Scientist: The target is an FHA domain-containing protein from Bacteroidales: MKRVLCPRCDGYVAFDERRCCAGESLFLVCSHCGKSFSLSYEEIIRQPDTTDCGTLVVLENNCCERQEFPFVLGDNVIGRRNKGTDVDIAIESSDADLERRHCIIHVRRNKSGELVYTLRDCSARSGTYLRQERLGKRDQVRLENADVVSIGGTTFIVRFPGCEEE

The starting nanobody, numbered sequentially along its chain, is: EVQLVESGGGVVQPGGSLRLSCVASRITKSLYFMAWYRQTPGNQRDWLATIINPKFKDYADSVKGRFTVSRDNAKNTVYLQMNSLRPEDTALYYCRDLLYGYWGQGTLVTVSS

Colleague: Every structure and binding effect here is inferred by computation, not measured.

Scientist: The first variant has N53P and F56P in the binder's CDR2. N53 has no stable contact, and F56 only grazes target T155. Would it bind more weakly than the start, or more strongly?

Colleague: More strongly, by prediction, so both swaps carry forward. P53 makes no lasting contact and P56 brushes target Q132, but binder K55 now hydrogen-bonds to target S150 and rests on T155. Binder R26 also reaches target E166, while binder Y100 stops packing against target C163. The prolines may help indirectly, by shaping the loop around K55.

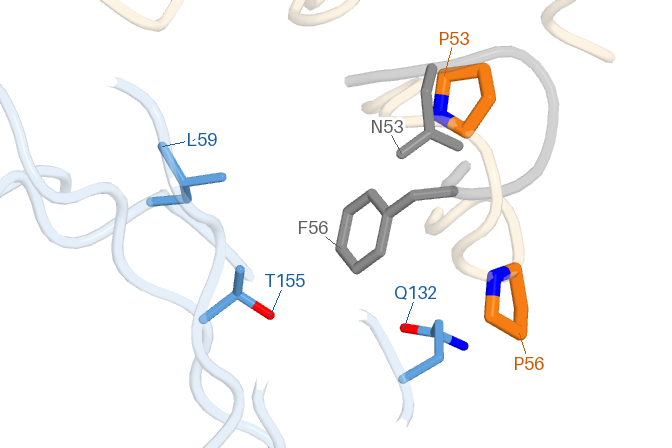
N53P and F56P, with old side chains in gray, new ones in orange, and target L59, Q132 and T155 in blue. These views use one predicted model apiece and draw its polar contacts as dashes; the text goes by what most predictions agree on, which may be fewer bonds.

Scientist: Binder I27 and T28 skim target E165. In CDR3, R96 forms a salt bridge with target E60 near the like-charged R66, and binder L98 lies against target L59 with a backbone hydrogen bond to R66. Do I27V, T28E, R96L and L98F improve recognition?

Colleague: No, predicted recognition worsens sharply, and the nanobody sits differently. L96 takes over target L59, while F98 lands on target V148 and I157. Losing the salt bridge and backbone bond may unseat CDR3, though no swap can be blamed alone.

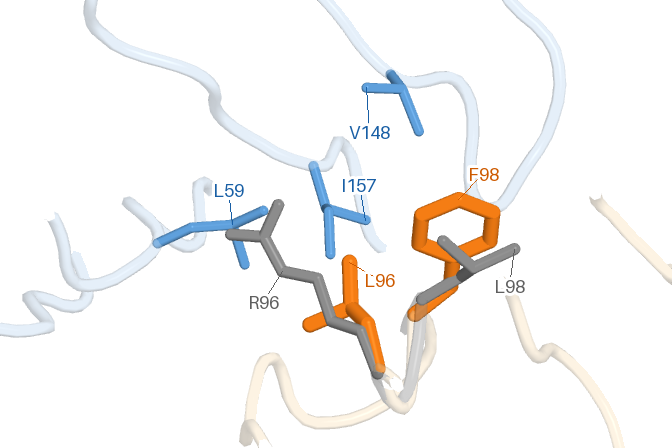
R96L and L98F beside target L59, V148 and I157, with the old binder laid onto the new pose.

Scientist: Take T28V, K29S, F33D and Y59W. Binder T28 and K29 make little or no contact, F33 covers target A146, V148 and I157, and binder Y59 bonds through its backbone to target N62. Beneficial, detrimental or neutral?

Colleague: Strongly detrimental in the prediction, which cannot place the binder reliably, so there are no new contacts to read. One plausible cause is the cost of burying a charged aspartate against a hydrophobic patch.

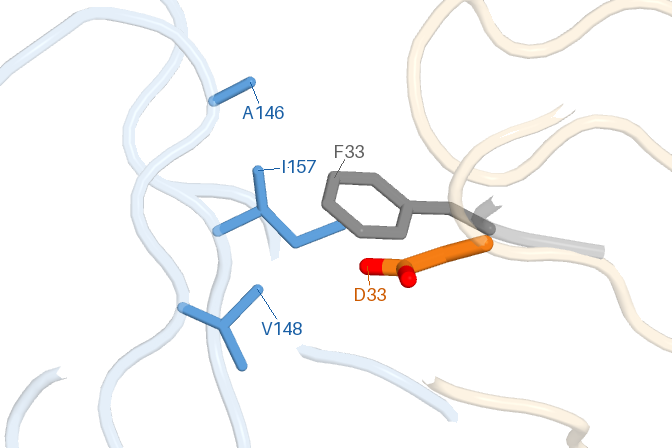
F33D near target A146, V148 and I157, with the variant laid onto the earlier design's pose.

Scientist: G101 in CDR3 just reaches target R66. Is G101D a good idea or a bad one for binding?

Colleague: A good idea: predicted affinity rises, and this becomes the running best. D101 packs against target R66, whose positive charge probably outweighs repulsion from nearby E68. Binder K55 also moves its hydrogen bond from target S150 to T155.

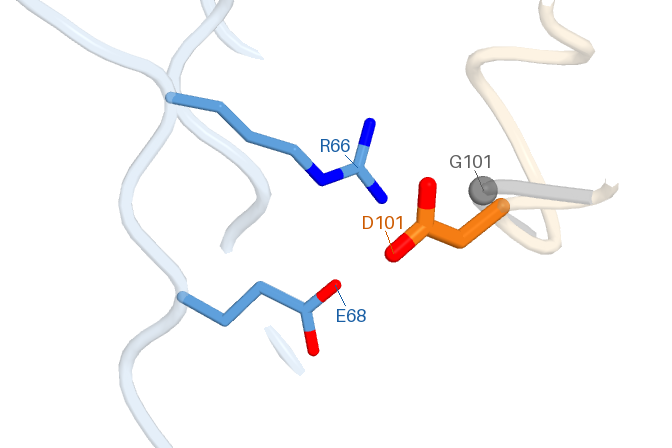
G101D with target R66 and E68.

Scientist: Binder F33 sits on the hydrophobic patch, and L98 holds target L59 and R66. Do F33W and L98Y bring stronger binding than the running best?

Colleague: No, modelled binding weakens greatly. Y98 keeps those contacts and adds a hydrogen bond to the backbone of target E60, but W33 loses target V148. Hydrogen bonds also vanish from binder K55 to target T155, and from binder Y100 and Y102 to target E164. The larger rings may nudge the loops out of place.

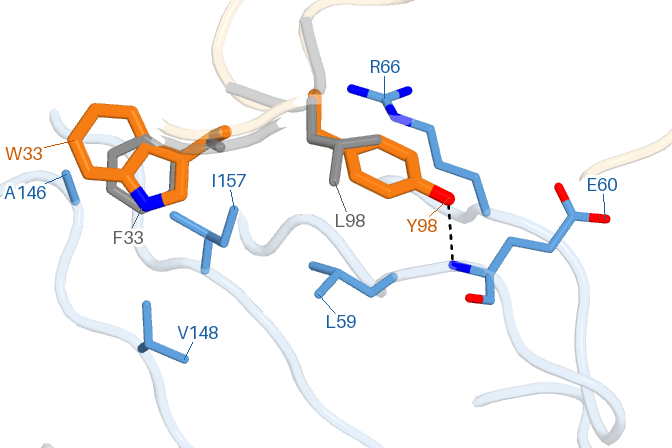
F33W and L98Y among target L59, E60, R66, A146, V148 and I157.

Scientist: Now K29G, F33L, P56S and D101L. Binder K29 has no regular partner, F33 covers the patch, P56 grazes target Q132, and D101 leans on target R66. Would this variant bind more weakly or more strongly?

Colleague: Much more weakly, the prediction says. L33 misses target A146, and L101 touches target R66 without a complementary charge. Binder L98 loses its backbone bond to R66, and binder K55 leaves target T155. New hydrogen bonds, from S56 to target Q132 and from binder Y32 to target A146, apparently cannot compensate.

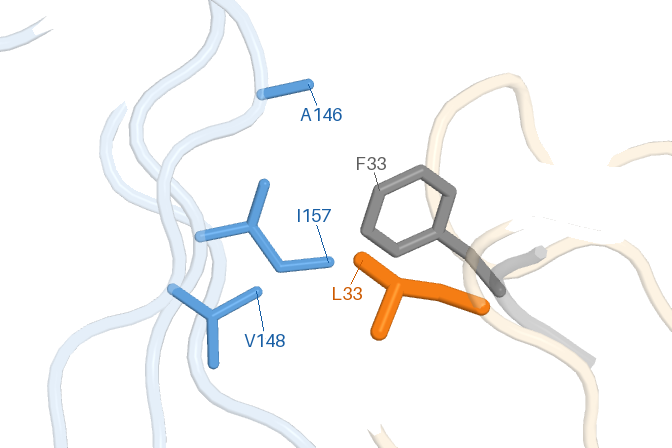
F33L with target A146, V148 and I157.

Scientist: I52 in CDR2 lightly touches target L59 and V148. Does I52L improve recognition?

Colleague: No, computed recognition is far worse. L52 packs more fully against both residues, so the contacts do not explain the drop.

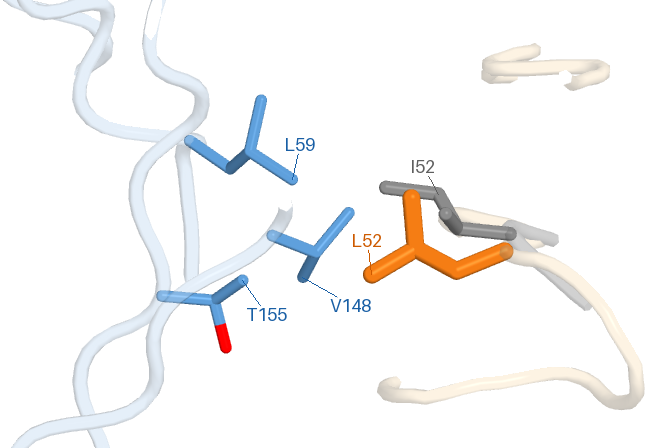
I52L with target L59, V148 and T155.

Scientist: Y100 in CDR3 lies along target R159, C163 and E164, hydrogen-bonding to the backbone of the latter two. Which label fits Y100K: beneficial, detrimental or neutral?

Colleague: Detrimental, by a wide predicted margin. K100 keeps the backbone bonds and touches E164, but no longer packs against R159 or C163, and binder Y102 loses its bond to E164. A flat ring probably suits this surface better than a flexible, positive chain beside target R159.

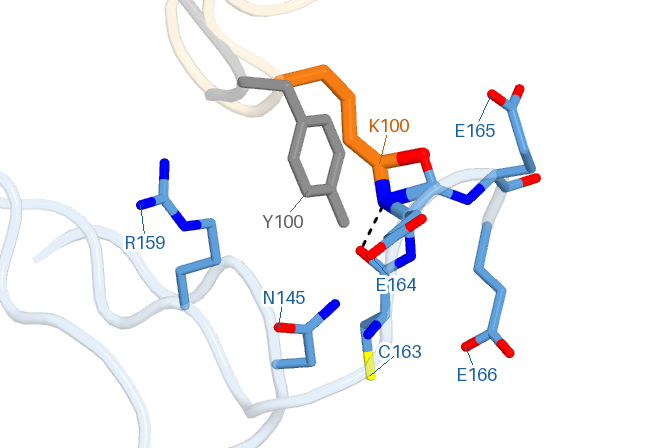
Y100K with target R159, C163, E164 and nearby residues.

Scientist: Binder L99 nestles against target A146 and R159, with a backbone hydrogen bond to R159. L99W: good idea or bad?

Colleague: Bad; expected binding drops steeply. W99 adds target N145 and I157 to those contacts, and binder R96 gains a salt bridge with target E60. Yet binder Y100 and Y102 both lose hydrogen bonds to target E164, suggesting that the bulk displaces the rest of CDR3.

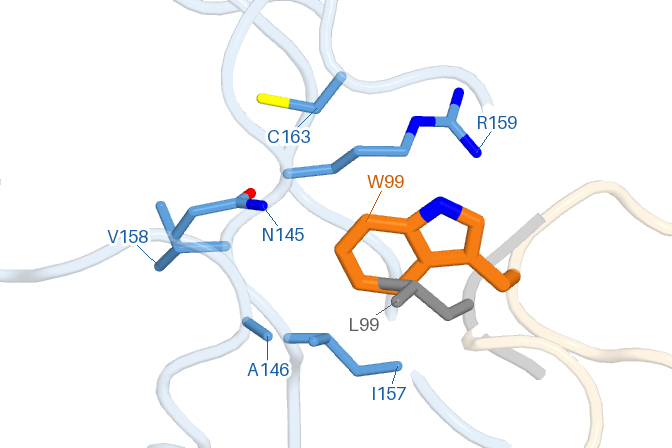
L99W among target N145, A146, I157 and R159.

Scientist: Back to binder Y100 and its hold on target R159, C163 and E164. Does Y100R give stronger binding than the running best?

Colleague: No, predicted binding is much weaker. R100 merely brushes E164, binder Y102 loses its bond there, and binder D101 comes off target R66. As with lysine, a positive charge seems a poor substitute for the ring, despite the acidic residues nearby.

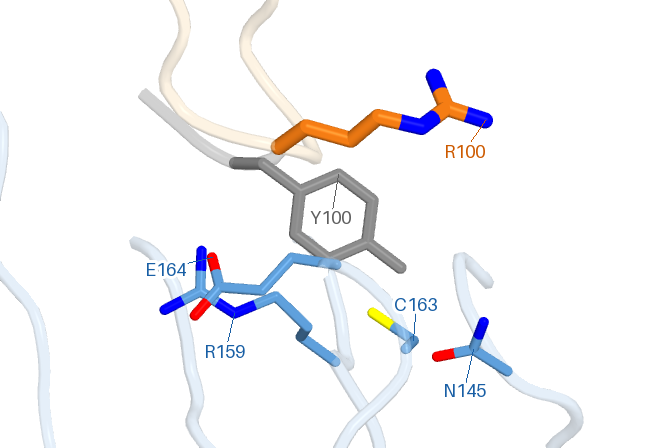
Y100R with target N145, R159, C163 and E164.

Scientist: Binder P54 and P56 both skim target Q132. Would a variant with P54Q and P56Q bind more weakly or more strongly?

Colleague: Probably neither; the predictions are roughly equal, so the running best stays. Both glutamines pack against target Q132, and Q54 also contacts target R131 and bonds to its backbone. Those gains may be offset as binder K55 leaves target T155 and binder Y100 loses its bond to target E164.

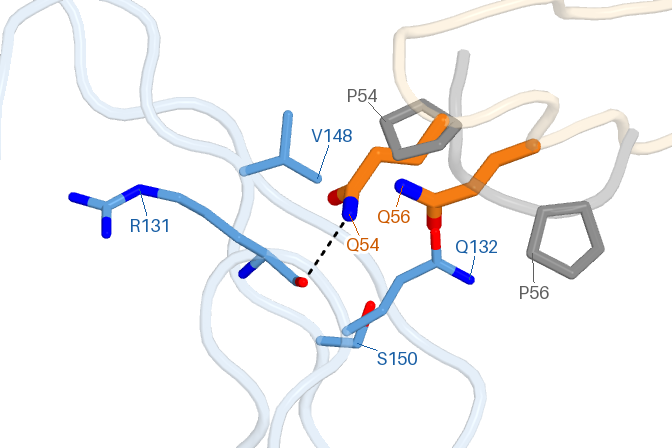
P54Q and P56Q with target R131, Q132, V148 and S150.

Scientist: Those prolines graze target Q132, while binder Y100 and Y102 both grip target E164. Do P54N, P56A, Y100T and Y102E improve recognition?

Colleague: No, modelled recognition falls a long way. N54 and A56 still hardly reach Q132, and binder K55 loses target T155. T100 retains only packing against E164, and E102 has no stable partner. Threonine may be too short, and target E164 may repel the new glutamate.

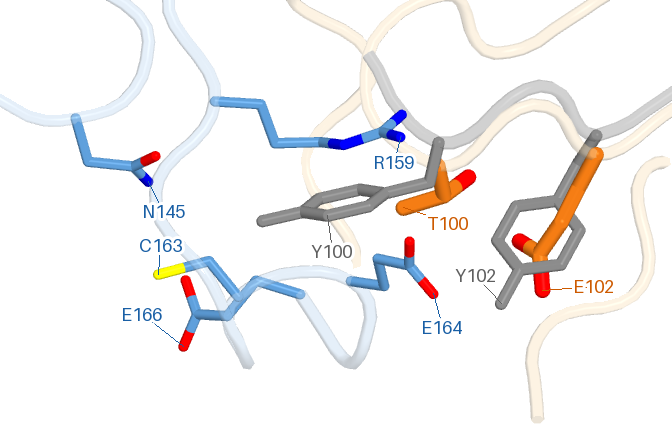
Y100T and Y102E near target R159, C163, E164 and E166.

Scientist: Consider F33Y, I52L, P54E and P56K. Binder F33 covers target A146, V148 and I157, I52 brushes target L59 and V148, and the prolines skim target Q132. Beneficial, detrimental or neutral?

Colleague: Beneficial, as predicted, and all four enter the running best. Y33 stays on target A146 and I157 and adds a hydrogen bond to the A146 backbone. L52 rests on target L59, and the E54 backbone bonds to target Q132. K56 stretches across target Q132, V148 and T155 and bonds to S150, while binder K55 lets go of T155. No single swap earns the credit. I52L alone is strongly unfavorable, so its effect seems to depend on its neighbors.

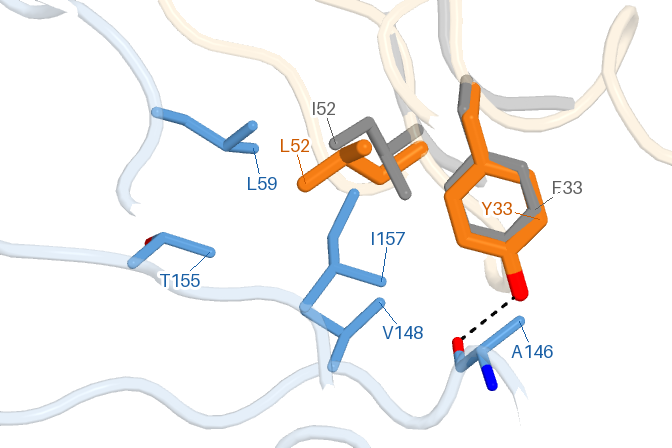
F33Y and I52L with target L59, A146, V148, T155 and I157.

Scientist: Binder Y102 packs against target E164 and hydrogen-bonds to it. Is Y102R a good idea or a bad one?

Colleague: Neither, really. Predicted binding holds steady, and tyrosine stays. R102 forms a salt bridge with E164, while binder K56 loses its bond to target S150. This looks like an even trade.

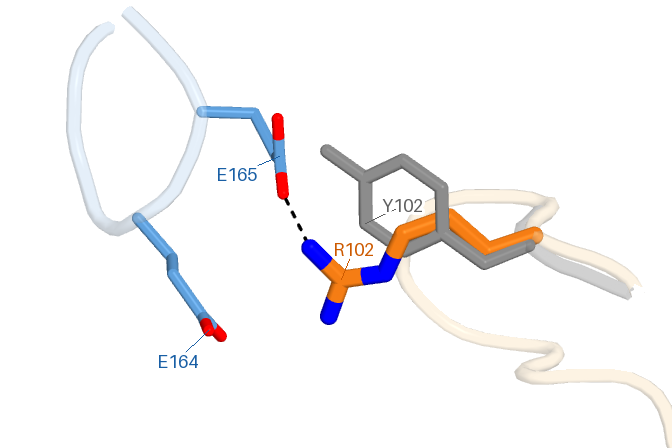
Y102R with target E164 and E165.

Scientist: Binder Y33 and L99 meet at target A146, with L99 also holding target R159. Binder E54 bonds to target Q132, and K56 to target S150. Do Y33W, E54H, K56Q and L99F bring stronger binding than the running best?

Colleague: No, computed binding weakens severely, and no trustworthy arrangement emerges to explain why. Crowding is possible, since the other variants with tryptophan at binder position 33 or 99 also fare poorly.

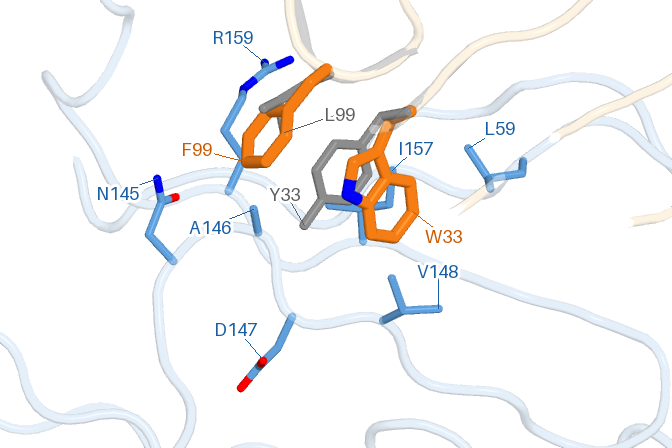
Y33W and L99F near target A146, V148, I157 and R159, with the variant laid onto the earlier design's pose.

Scientist: Which design is best overall?

Colleague: The one carrying F33Y, I52L, N53P, P54E, F56K and G101D relative to the start. It is predicted to bind far better, with a confidently modelled interface: EVQLVESGGGVVQPGGSLRLSCVASRITKSLYYMAWYRQTPGNQRDWLATILPEKKKDYADSVKGRFTVSRDNAKNTVYLQMNSLRPEDTALYYCRDLLYDYWGQGTLVTVSS

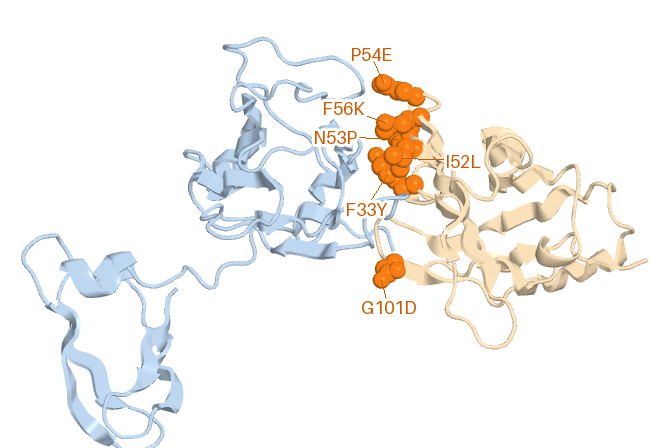
The whole final complex, with the target pale blue, the binder pale orange, and side chains that differ from the start as orange spheres.

Scientist: So what does this target want from a binder?

Colleague: In CDR3, the predictions favor leucines at 98 and 99, with backbone bonds to target R66 and R159. They favor tyrosine at 100 against target R159 and E164, aspartate at 101 beside target R66, and tyrosine or arginine at 102 for target E164.

They also favor phenylalanine or tyrosine at binder 33 on the hydrophobic patch, with the tyrosine supported as a set with L52, E54 and K56. Framework residues Y37, W47, Y59 and D61 hold the target's E60 to N62 loop, though none is tested alone.

They disfavor lysine or arginine at binder 100, tryptophan at 99, and I52L by itself. Combined swaps also caution against rings at 98, and aspartate, leucine or tryptophan at 33. Above all, avoid buying extra contacts at the cost of CDR3's hold on target E164.